# Nanobody mutations at the interface with ArsD

The target is the arsenical resistance operon trans-acting repressor ArsD from Bacilli.

Target sequence: MMKKLELFEPAMCCSTGVCGPSVDEELLMVTSVFENFEGLDSIDASRHNLTSDPDAFVKNPTILKLLQENGNDILPITLLDGKIVKEGSYPTLEEFGKYGEVRFVVQSASSGSCCGGNNGSEGCC

Starting nanobody, numbered sequentially rather than by an antibody scheme: QVQLQESGGGLVQAGGSLRLSCAASGSTSGIYGMGWYRQAPGKQRELVAHSDNNGLMIYADSVKGRFTISRDNAKNTVYLQMNSLKPEDTAVYYCNARSRDEYGGEIHYWGQGTQVTVSS

Predicted starting complex, target first:
Amino acid sequence: MMKKLELFEPAMCCSTGVCGPSVDEELLMVTSVFENFEGLDSIDASRHNLTSDPDAFVKNPTILKLLQENGNDILPITLLDGKIVKEGSYPTLEEFGKYGEVRFVVQSASSGSCCGGNNGSEGCC
Amino acid sequence: QVQLQESGGGLVQAGGSLRLSCAASGSTSGIYGMGWYRQAPGKQRELVAHSDNNGLMIYADSVKGRFTISRDNAKNTVYLQMNSLKPEDTAVYYCNARSRDEYGGEIHYWGQGTQVTVSS
């Protein structure tokens, strides 16, 4: 049985968490989660934001109603099999793991920024 | 084209340990994650563990706390340390590499599989 995860996000210029000189660590985590879900058979995960995919918001009656009633400040909204499981903020890594029926573990290489250690190598600083 | 070569499988008694290795060769620059799946007779292939290029690892709930995935990026090699093995872990273990084509579409590469048999 494949679960359907849909993440509806506010307007943004880039969803990866890297937008010009700034880095959004939460969006980097979300990007990694969705890349990992892409390889799983247990979950079908998609992201939609108001800038790149406004039609997805209009076509989903649950999302459209929430936006009409609450305005855009209720974004992001997360649906699992069409049911709201999170609104107003992104799910945590633990919550994403529950949705995908897996356990996420983060290597303590989060401080690898001083050597550009984004390629999975242990950082040198 | 990516080729994956597994090693380290075999027969082990319950409670024992094995370490699987998988080396990737060929056009490896597009690989963004490597991991292990397993398939027992009469069952569907299932994820065991996966490690991406961003330091995020996934484990199936059935192996949590017993198996550890690791990578040696200099050798394009992924390892699976399997401790406290149970007869239920008996399966063919497949190495997997995830890559992307030029349009961003996902491509999976698979090894030939290595048999792990855990006797009671």
């Amino acid at each position: 049985m494949m679960k359907k995860l849909e993440l509806f996000e506010p307007a943004m210029c880039c969803s990866t968490g890297v937008c010009g000189p700034s880095v959004d660590e939460e969006l980097l985590m979300v990007t990694s989660v969705f890349e990992n879900f892409e390889g799983l058979d247990s979950i079908d995960a998609s992201r939609h934001n108001l800038t790149s995919d406004p039609d997805a918001f209009v076509k989903n009656p649950t999302i459209l109603k929430l936006l009409q009633e609450n305005g855009n400040d209720i974004l992001p909204i997360t649906l699992l099999d069409g049911k709201i499981v999170k609104e107003g903020s992104y799910p945590t890594l633990e919550e994403f793991g529950k949705y995908g029926e897996v356990r996420f573990v983060v290597q303590s290489a989060s401080s690898g920024s001083c050597c550009g250690g984004n390629n999975g190598s242990e950082g040198c600083c | 084209q990516v080729q994956l070569q597994e090693s380290g499988g075999g027969l082990v008694q319950a409670g024992g340990s094995l370490r699987l290795s998988c080396a990737a060769s060929g056009s490896t620059s597009g690989i963004y994650g490597m991991g292990w799946y397993r398939q027992a007779p009469g069952k569907q292939r299932e994820l065991v563990a996966h490690s991406d290029n961003n330091g995020l690892m996934i484990y199936a709930d059935s192996v949590k706390g017993r198996f550890t995935i690791s990578r040696d990026n200099a050798k394009n090699t992924v390892y699976l340390q399997m401790n406290s093995l149970k007869p239920e872990d008996t399966a063919v273990y497949y190495c997997n590499a995830r890559s992307r084509d030029e349009y961003g579409g996902e491509i999976h590469y698979w090894g030939q599989g290595t048999q792990v048999t855990v006797s009671s």

All structures are predicted, and every binding outcome is computed from them rather than measured.

## Round 1

With p.His50Tyr, the binder may well bind the target less avidly. His50 in CDR2 only grazes target Asn36, and the tyrosine variant yields no reliable model of the complex. The larger ring may not fit, but there are no contacts to confirm this. His50 stays.

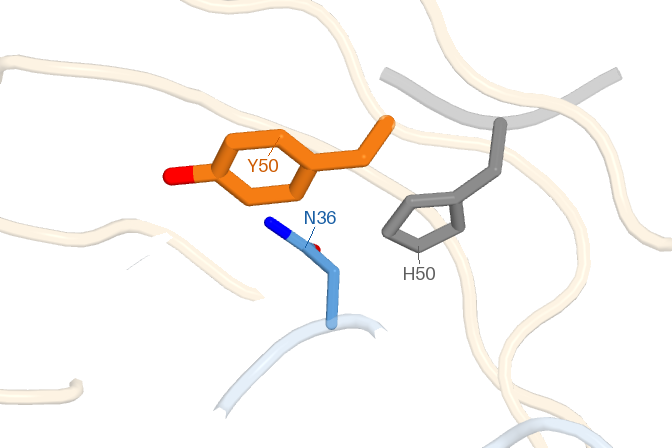
The p.His50Tyr site beside target Asn36, with the old side chain gray, the new one orange and target residues blue. Here and below, any dashes link polar atoms that lie close in one sampled model; some don't hold up in repeat predictions, and the text doesn't count them.

## Round 2

Placing p.Glu106Tyr in the binder likely improves on the running best. Glu106 in CDR3 lies against target Glu38, putting like charges together. Tyrosine keeps the packing without the charge, which probably relieves repulsion. Binder His108 also gains a hydrogen bond to that glutamate, while binder Lys64 stops packing against target Arg103. The mutation is carried forward.

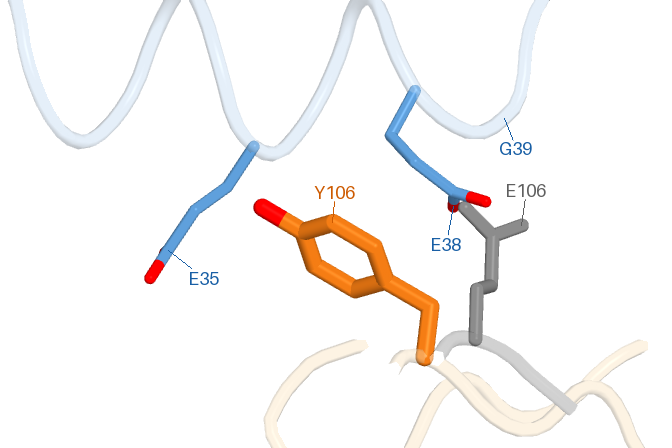
The p.Glu106Tyr site with target Glu35, Glu38 and Gly39.

## Round 3

With p.His108Gln in place, the target is predicted to be engaged about as well as by the running best. The hydrogen bond from CDR3 His108 to target Glu38 disappears, and glutamine finds no stable partner. Binder Arg100 forms a salt bridge with Glu38, which may compensate. His108 is retained.

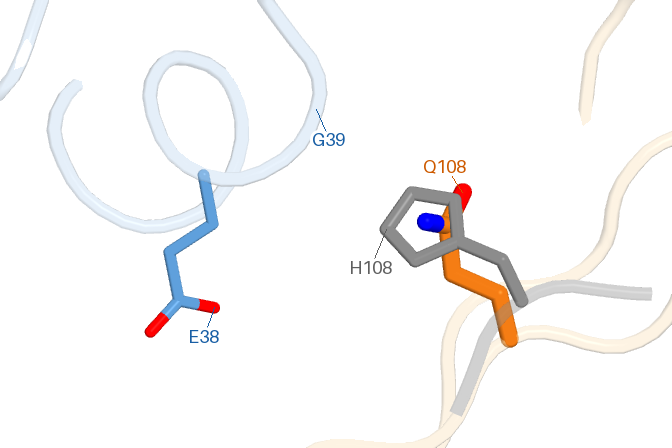
The p.His108Gln site with target Glu38 and Gly39.

## Round 4

Evaluation of p.Tyr106Phe predicts a looser binder than the running best. Phenylalanine still packs against target Glu38, but hydrogen bonds are lost from binder Asp52 to target Asn36 and from binder His108 to Glu38. The cost may be indirect, as the contacts of position 106 itself do not explain it. Tyr106 stays.

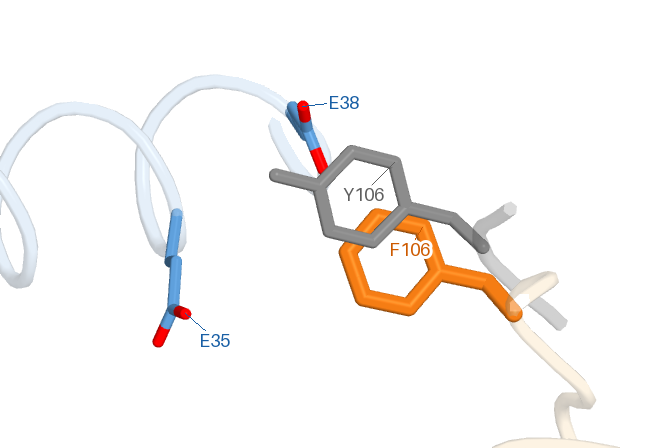
The p.Tyr106Phe site with target Glu35 and Glu38.

## Round 5

For p.Tyr59Glu, predicted binding goes down. Tyr59 in CDR2 makes a main-chain hydrogen bond with Arg103 and packs against Val105, both in a target strand. Glutamate keeps that bond and adds a salt bridge to Arg103, while binder Arg98 gains a hydrogen bond to the backbone of target Glu35. The Val105 contact is lost, however, and this nonpolar packing seems worth more than the charge pair. The mutation is dropped.

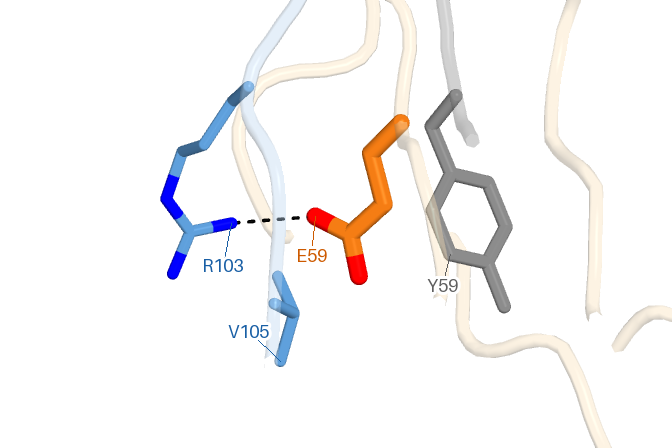
The p.Tyr59Glu site with target Arg103 and Val105.

## Round 6

After p.Leu56Pro, the binder likely binds far more loosely. Leu56 in CDR2 nestles among target Ser32, Val33, Leu93 and Phe104, a largely hydrophobic patch where helices meet a strand. With proline, the complex cannot be modelled with confidence. Proline lacks leucine's reach and may also distort the neighbouring backbone, which pairs with the target. Leu56 is kept.

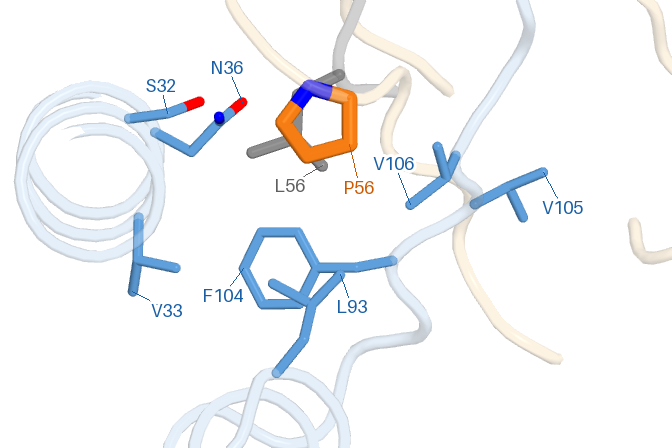
The p.Leu56Pro site with target Ser32, Val33, Asn36, Leu93 and Phe104 to Val106.

## Round 7

With p.Leu56Gln, the binder may well bind the target far less avidly. Again no dependable pose emerges. Glutamine is close to leucine in size but would bring a polar amide against target Val33, Leu93 and Phe104, suggesting that this site needs hydrophobic character as well as bulk. Leu56 remains.

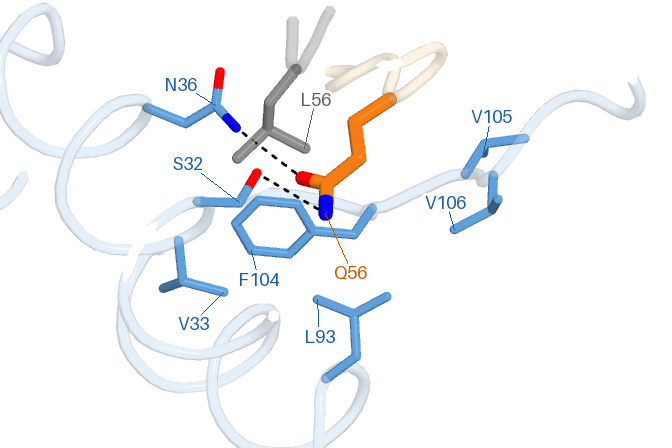
The p.Leu56Gln site with target Ser32, Val33, Asn36, Leu93 and Phe104 to Val106.

## Round 8

Introducing p.Asn54Asp likely gives a poorer binder than the running best. Either residue at this CDR2 position hydrogen-bonds to target Ser32, but aspartate brings a negative charge near target Glu35, a plausible source of repulsion. Binder His108 also loses its bond to target Glu38, while binder Lys64 regains contact with target Arg103. Asn54 is retained.

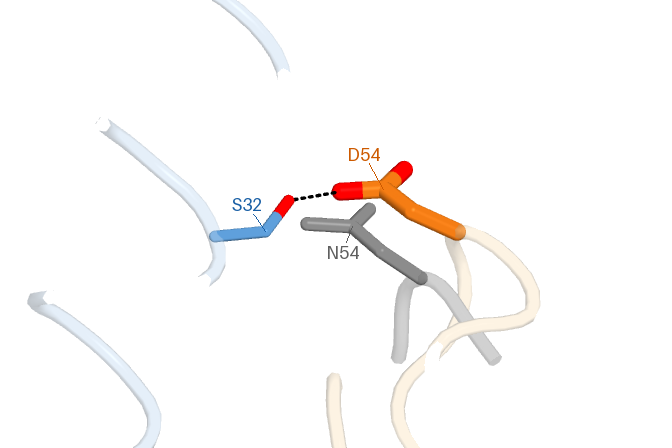
The p.Asn54Asp site with target Ser32.

## Round 9

With p.Gly55Arg in place, the target is expected to be engaged about as well as by the running best. The main-chain hydrogen bond between this CDR2 position and target Gln107 persists, and arginine adds another bond to the Gln107 backbone. Binder Lys64 also rests against target Arg103. The position appears to tolerate a long side chain without profiting from it, and Gly55 stays.

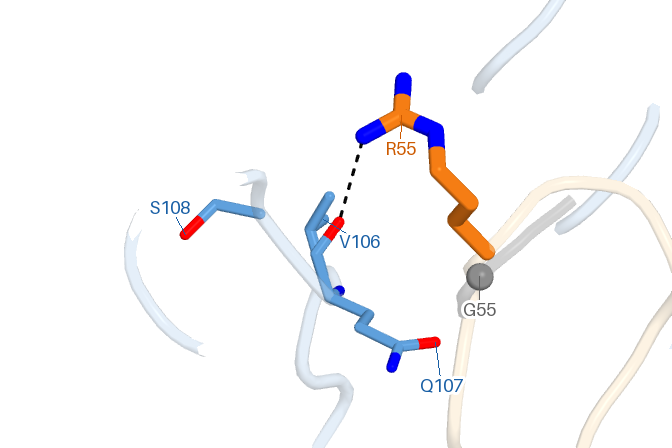
The p.Gly55Arg site with target Val106, Gln107 and Ser108.

## Round 10

When p.Tyr59Gln is evaluated, the result is a predicted looser binder than the running best. Glutamine preserves the main-chain bond to target Arg103, and binder Lys64 gains packing there, but the contact with target Val105 vanishes. Neutral glutamine and charged glutamate share this loss, pointing to the missing tyrosine ring as the likely cause. Tyr59 is kept.

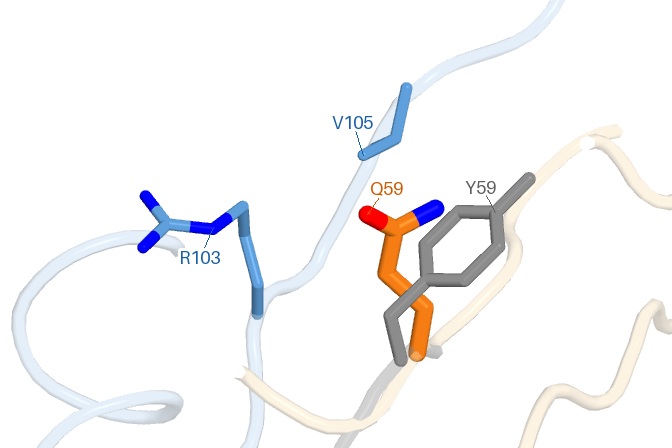
The p.Tyr59Gln site with target Arg103 and Val105.

## Round 11

For p.Ile58Met, predicted binding goes up sharply. Ile58 in CDR2 packs against target Asn36, Val102 and Phe104. Methionine holds these contacts and also reaches target Phe37 and Leu40. Its longer, flexible, unbranched chain probably fills the hydrophobic pocket between helix and strand more completely. This variant becomes the running best.

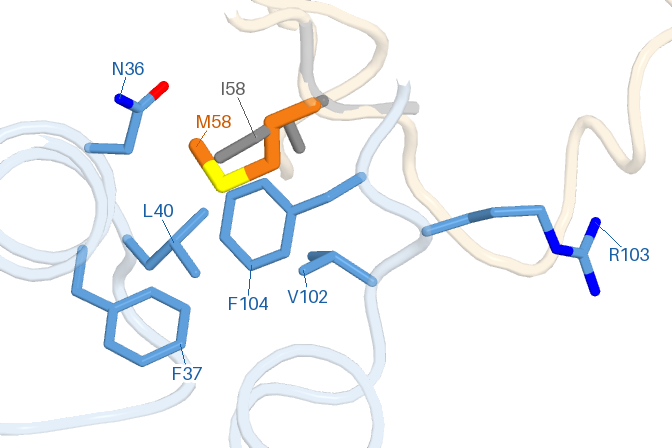
The p.Ile58Met site with target Asn36, Phe37, Leu40 and Val102 to Phe104.

## Round 12

After p.Leu56Ala, the binder likely binds much more loosely. In the running best, Leu56 sits against target Ser32, Leu93 and Phe104, whereas alanine merely brushes target Ser32 and Val105. A methyl group appears too small to cover the patch, even though it is nonpolar. Leu56 stays.

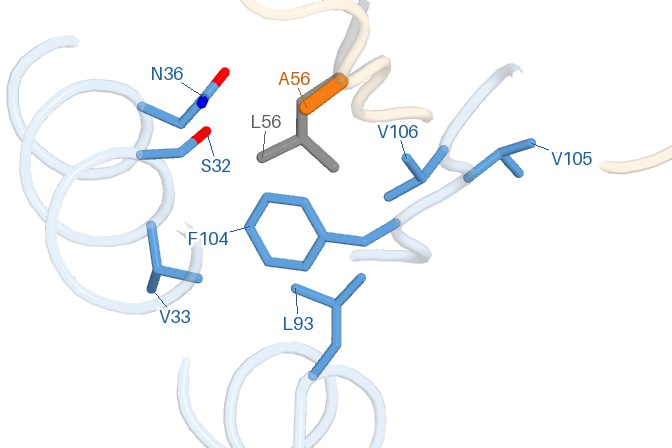
The p.Leu56Ala site with target Ser32, Val33, Asn36, Leu93 and Phe104 to Val106.

## Round 13

With p.Met58Ala, the binder may well bind the target less avidly. Alanine keeps contact with target Phe104 but gives up Asn36, Phe37, Leu40 and Val102, presumably leaving the pocket underfilled. A new hydrogen bond from binder Asp52 to target Ser32 does not make up the difference. Met58 is retained.

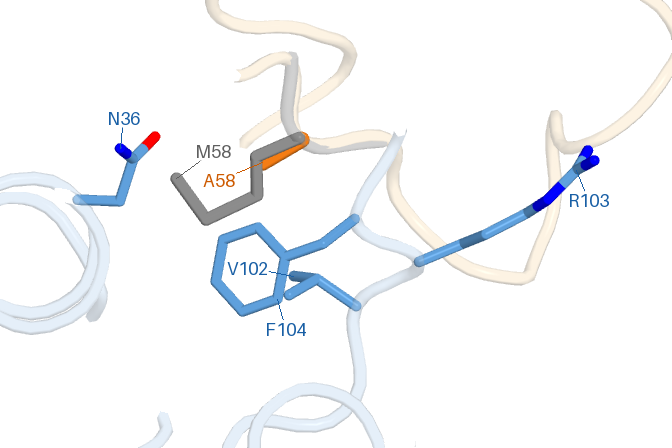
The p.Met58Ala site, with the old binder superimposed on the new pose, beside target Asn36 and Val102 to Phe104.

## Round 14

Placing p.Tyr106Leu in the binder likely gives a better binder than the running best. Leucine packs against target Glu38, as tyrosine does. Binder Arg100 gains a salt bridge to Glu38, and binder His108 trades its hydrogen bond with that residue for packing against target Gly39. The smaller side chain may let CDR3 settle more favorably, and neither a ring nor a hydroxyl appears necessary. The mutation is carried forward.

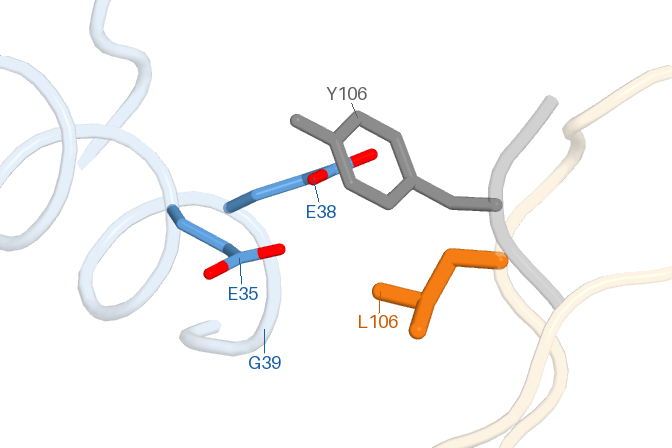
The p.Tyr106Leu site with target Glu35, Glu38 and Gly39.

## Round 15

With p.Met58Val in place, the target is predicted to be engaged less well than by the running best. Valine touches target Val102 and Phe104 but falls short of Asn36, Phe37 and Leu40, again suggesting that reach matters. Binder Arg98 exchanges its bonds to the backbone of target Glu35 and Asn36 for one to the Asn36 side chain, and binder His108 no longer packs against target Gly39. Met58 stays.

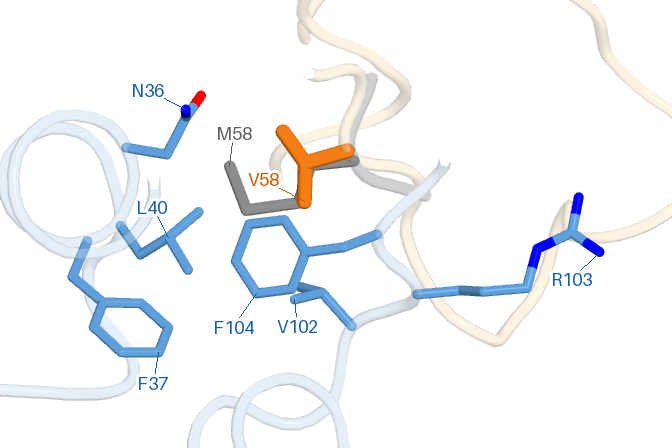
The p.Met58Val site with target Asn36, Phe37, Leu40 and Val102 to Phe104.

## Round 16

Evaluation of p.Tyr59Trp predicts a looser binder than the running best. The main-chain bond to target Arg103 survives, but tryptophan does not reproduce the packing against target Val105, and neighbouring binder Met58 loses contact with target Phe37. Aromatic character alone seems insufficient, perhaps because the larger ring fits poorly. Tyr59 remains.

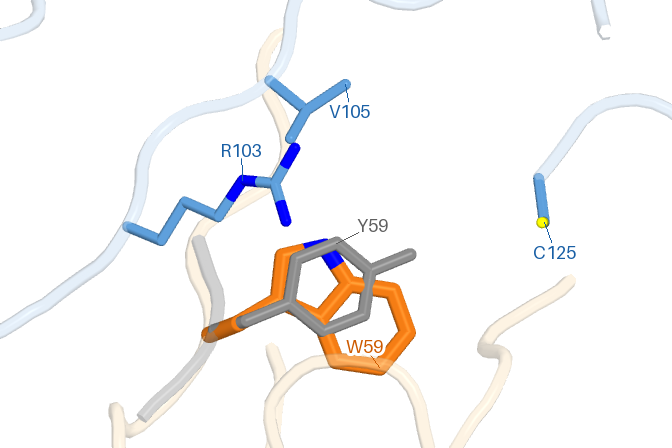
The p.Tyr59Trp site with target Arg103, Val105 and Cys125.

## Round 17

For p.His108Gln, now tested alongside binder Met58 and Leu106, predicted binding stays about the same. Here His108 packs against target Gly39 and hydrogen-bonds to its backbone. Glutamine keeps the bond and loses the packing, which seems to contribute little. His108 is kept.

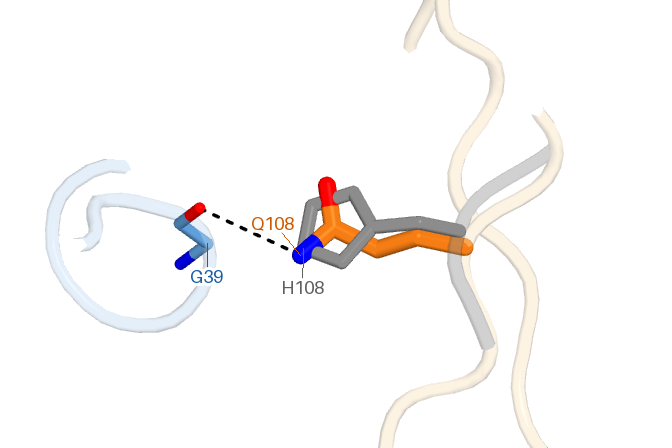
The p.His108Gln site with target Gly39.

## Round 18

After p.Tyr32Val, the binder likely binds much as before. Tyr32 in CDR1 leans on target Glu35, whereas valine makes no lasting contact. Binder Arg98 also loses its bond to the Glu35 backbone, and binder Arg100 its salt bridge to the side chain. These contacts appear dispensable in this setting, but with no gain the mutation is not adopted.

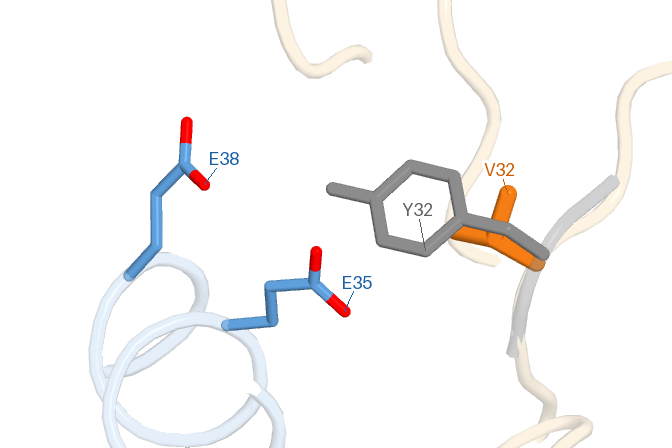
The p.Tyr32Val site with target Glu35 and Glu38.

## Final design

The best design overall comes from round 14 and carries p.Ile58Met and p.Glu106Leu, the latter reached by way of tyrosine. Its interface is modelled with confidence, and it is predicted to bind far better than the starting nanobody.

Final sequence: QVQLQESGGGLVQAGGSLRLSCAASGSTSGIYGMGWYRQAPGKQRELVAHSDNNGLMMYADSVKGRFTISRDNAKNTVYLQMNSLKPEDTAVYYCNARSRDEYGGLIHYWGQGTQVTVSS

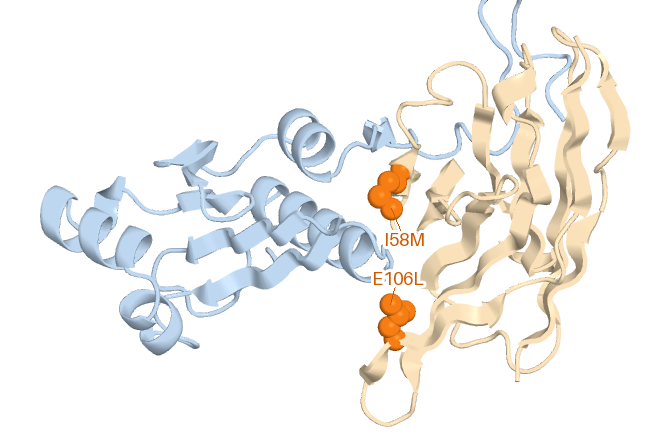
The final complex, with the target pale blue, the binder pale orange and the side chains that differ from the start as orange spheres.

## What the predictions favor against ArsD

The predictions favor an interface carried by CDR2. Binder Gly55, Met57 and Tyr59 pair through their backbones with target Gln107, Val105 and Arg103, while nearby side chains cover hydrophobic surface. Position 56 needs a sizeable nonpolar residue against target Val33, Leu93 and Phe104: leucine serves, whereas proline, glutamine and alanine each carry a large predicted cost. Position 58 does best with long, flexible methionine, which reaches target Phe37 and Leu40 where isoleucine, valine and alanine do not. Position 59 favors tyrosine, the only residue tried there that packs against target Val105.

Near target Glu35 and Glu38, the predictions favor avoiding added negative charge. Binder position 54 prefers asparagine to aspartate, and position 106 does best with neutral leucine, with binder Arg100 supplying salt bridges to both target glutamates. Tyrosine at binder position 50 is also best avoided. Binder positions 32, 55 and 108 tolerate the substitutions tried without benefit. Overall, the models reward well-fitted nonpolar packing and relief of like-charge contacts more than extra polar bonds.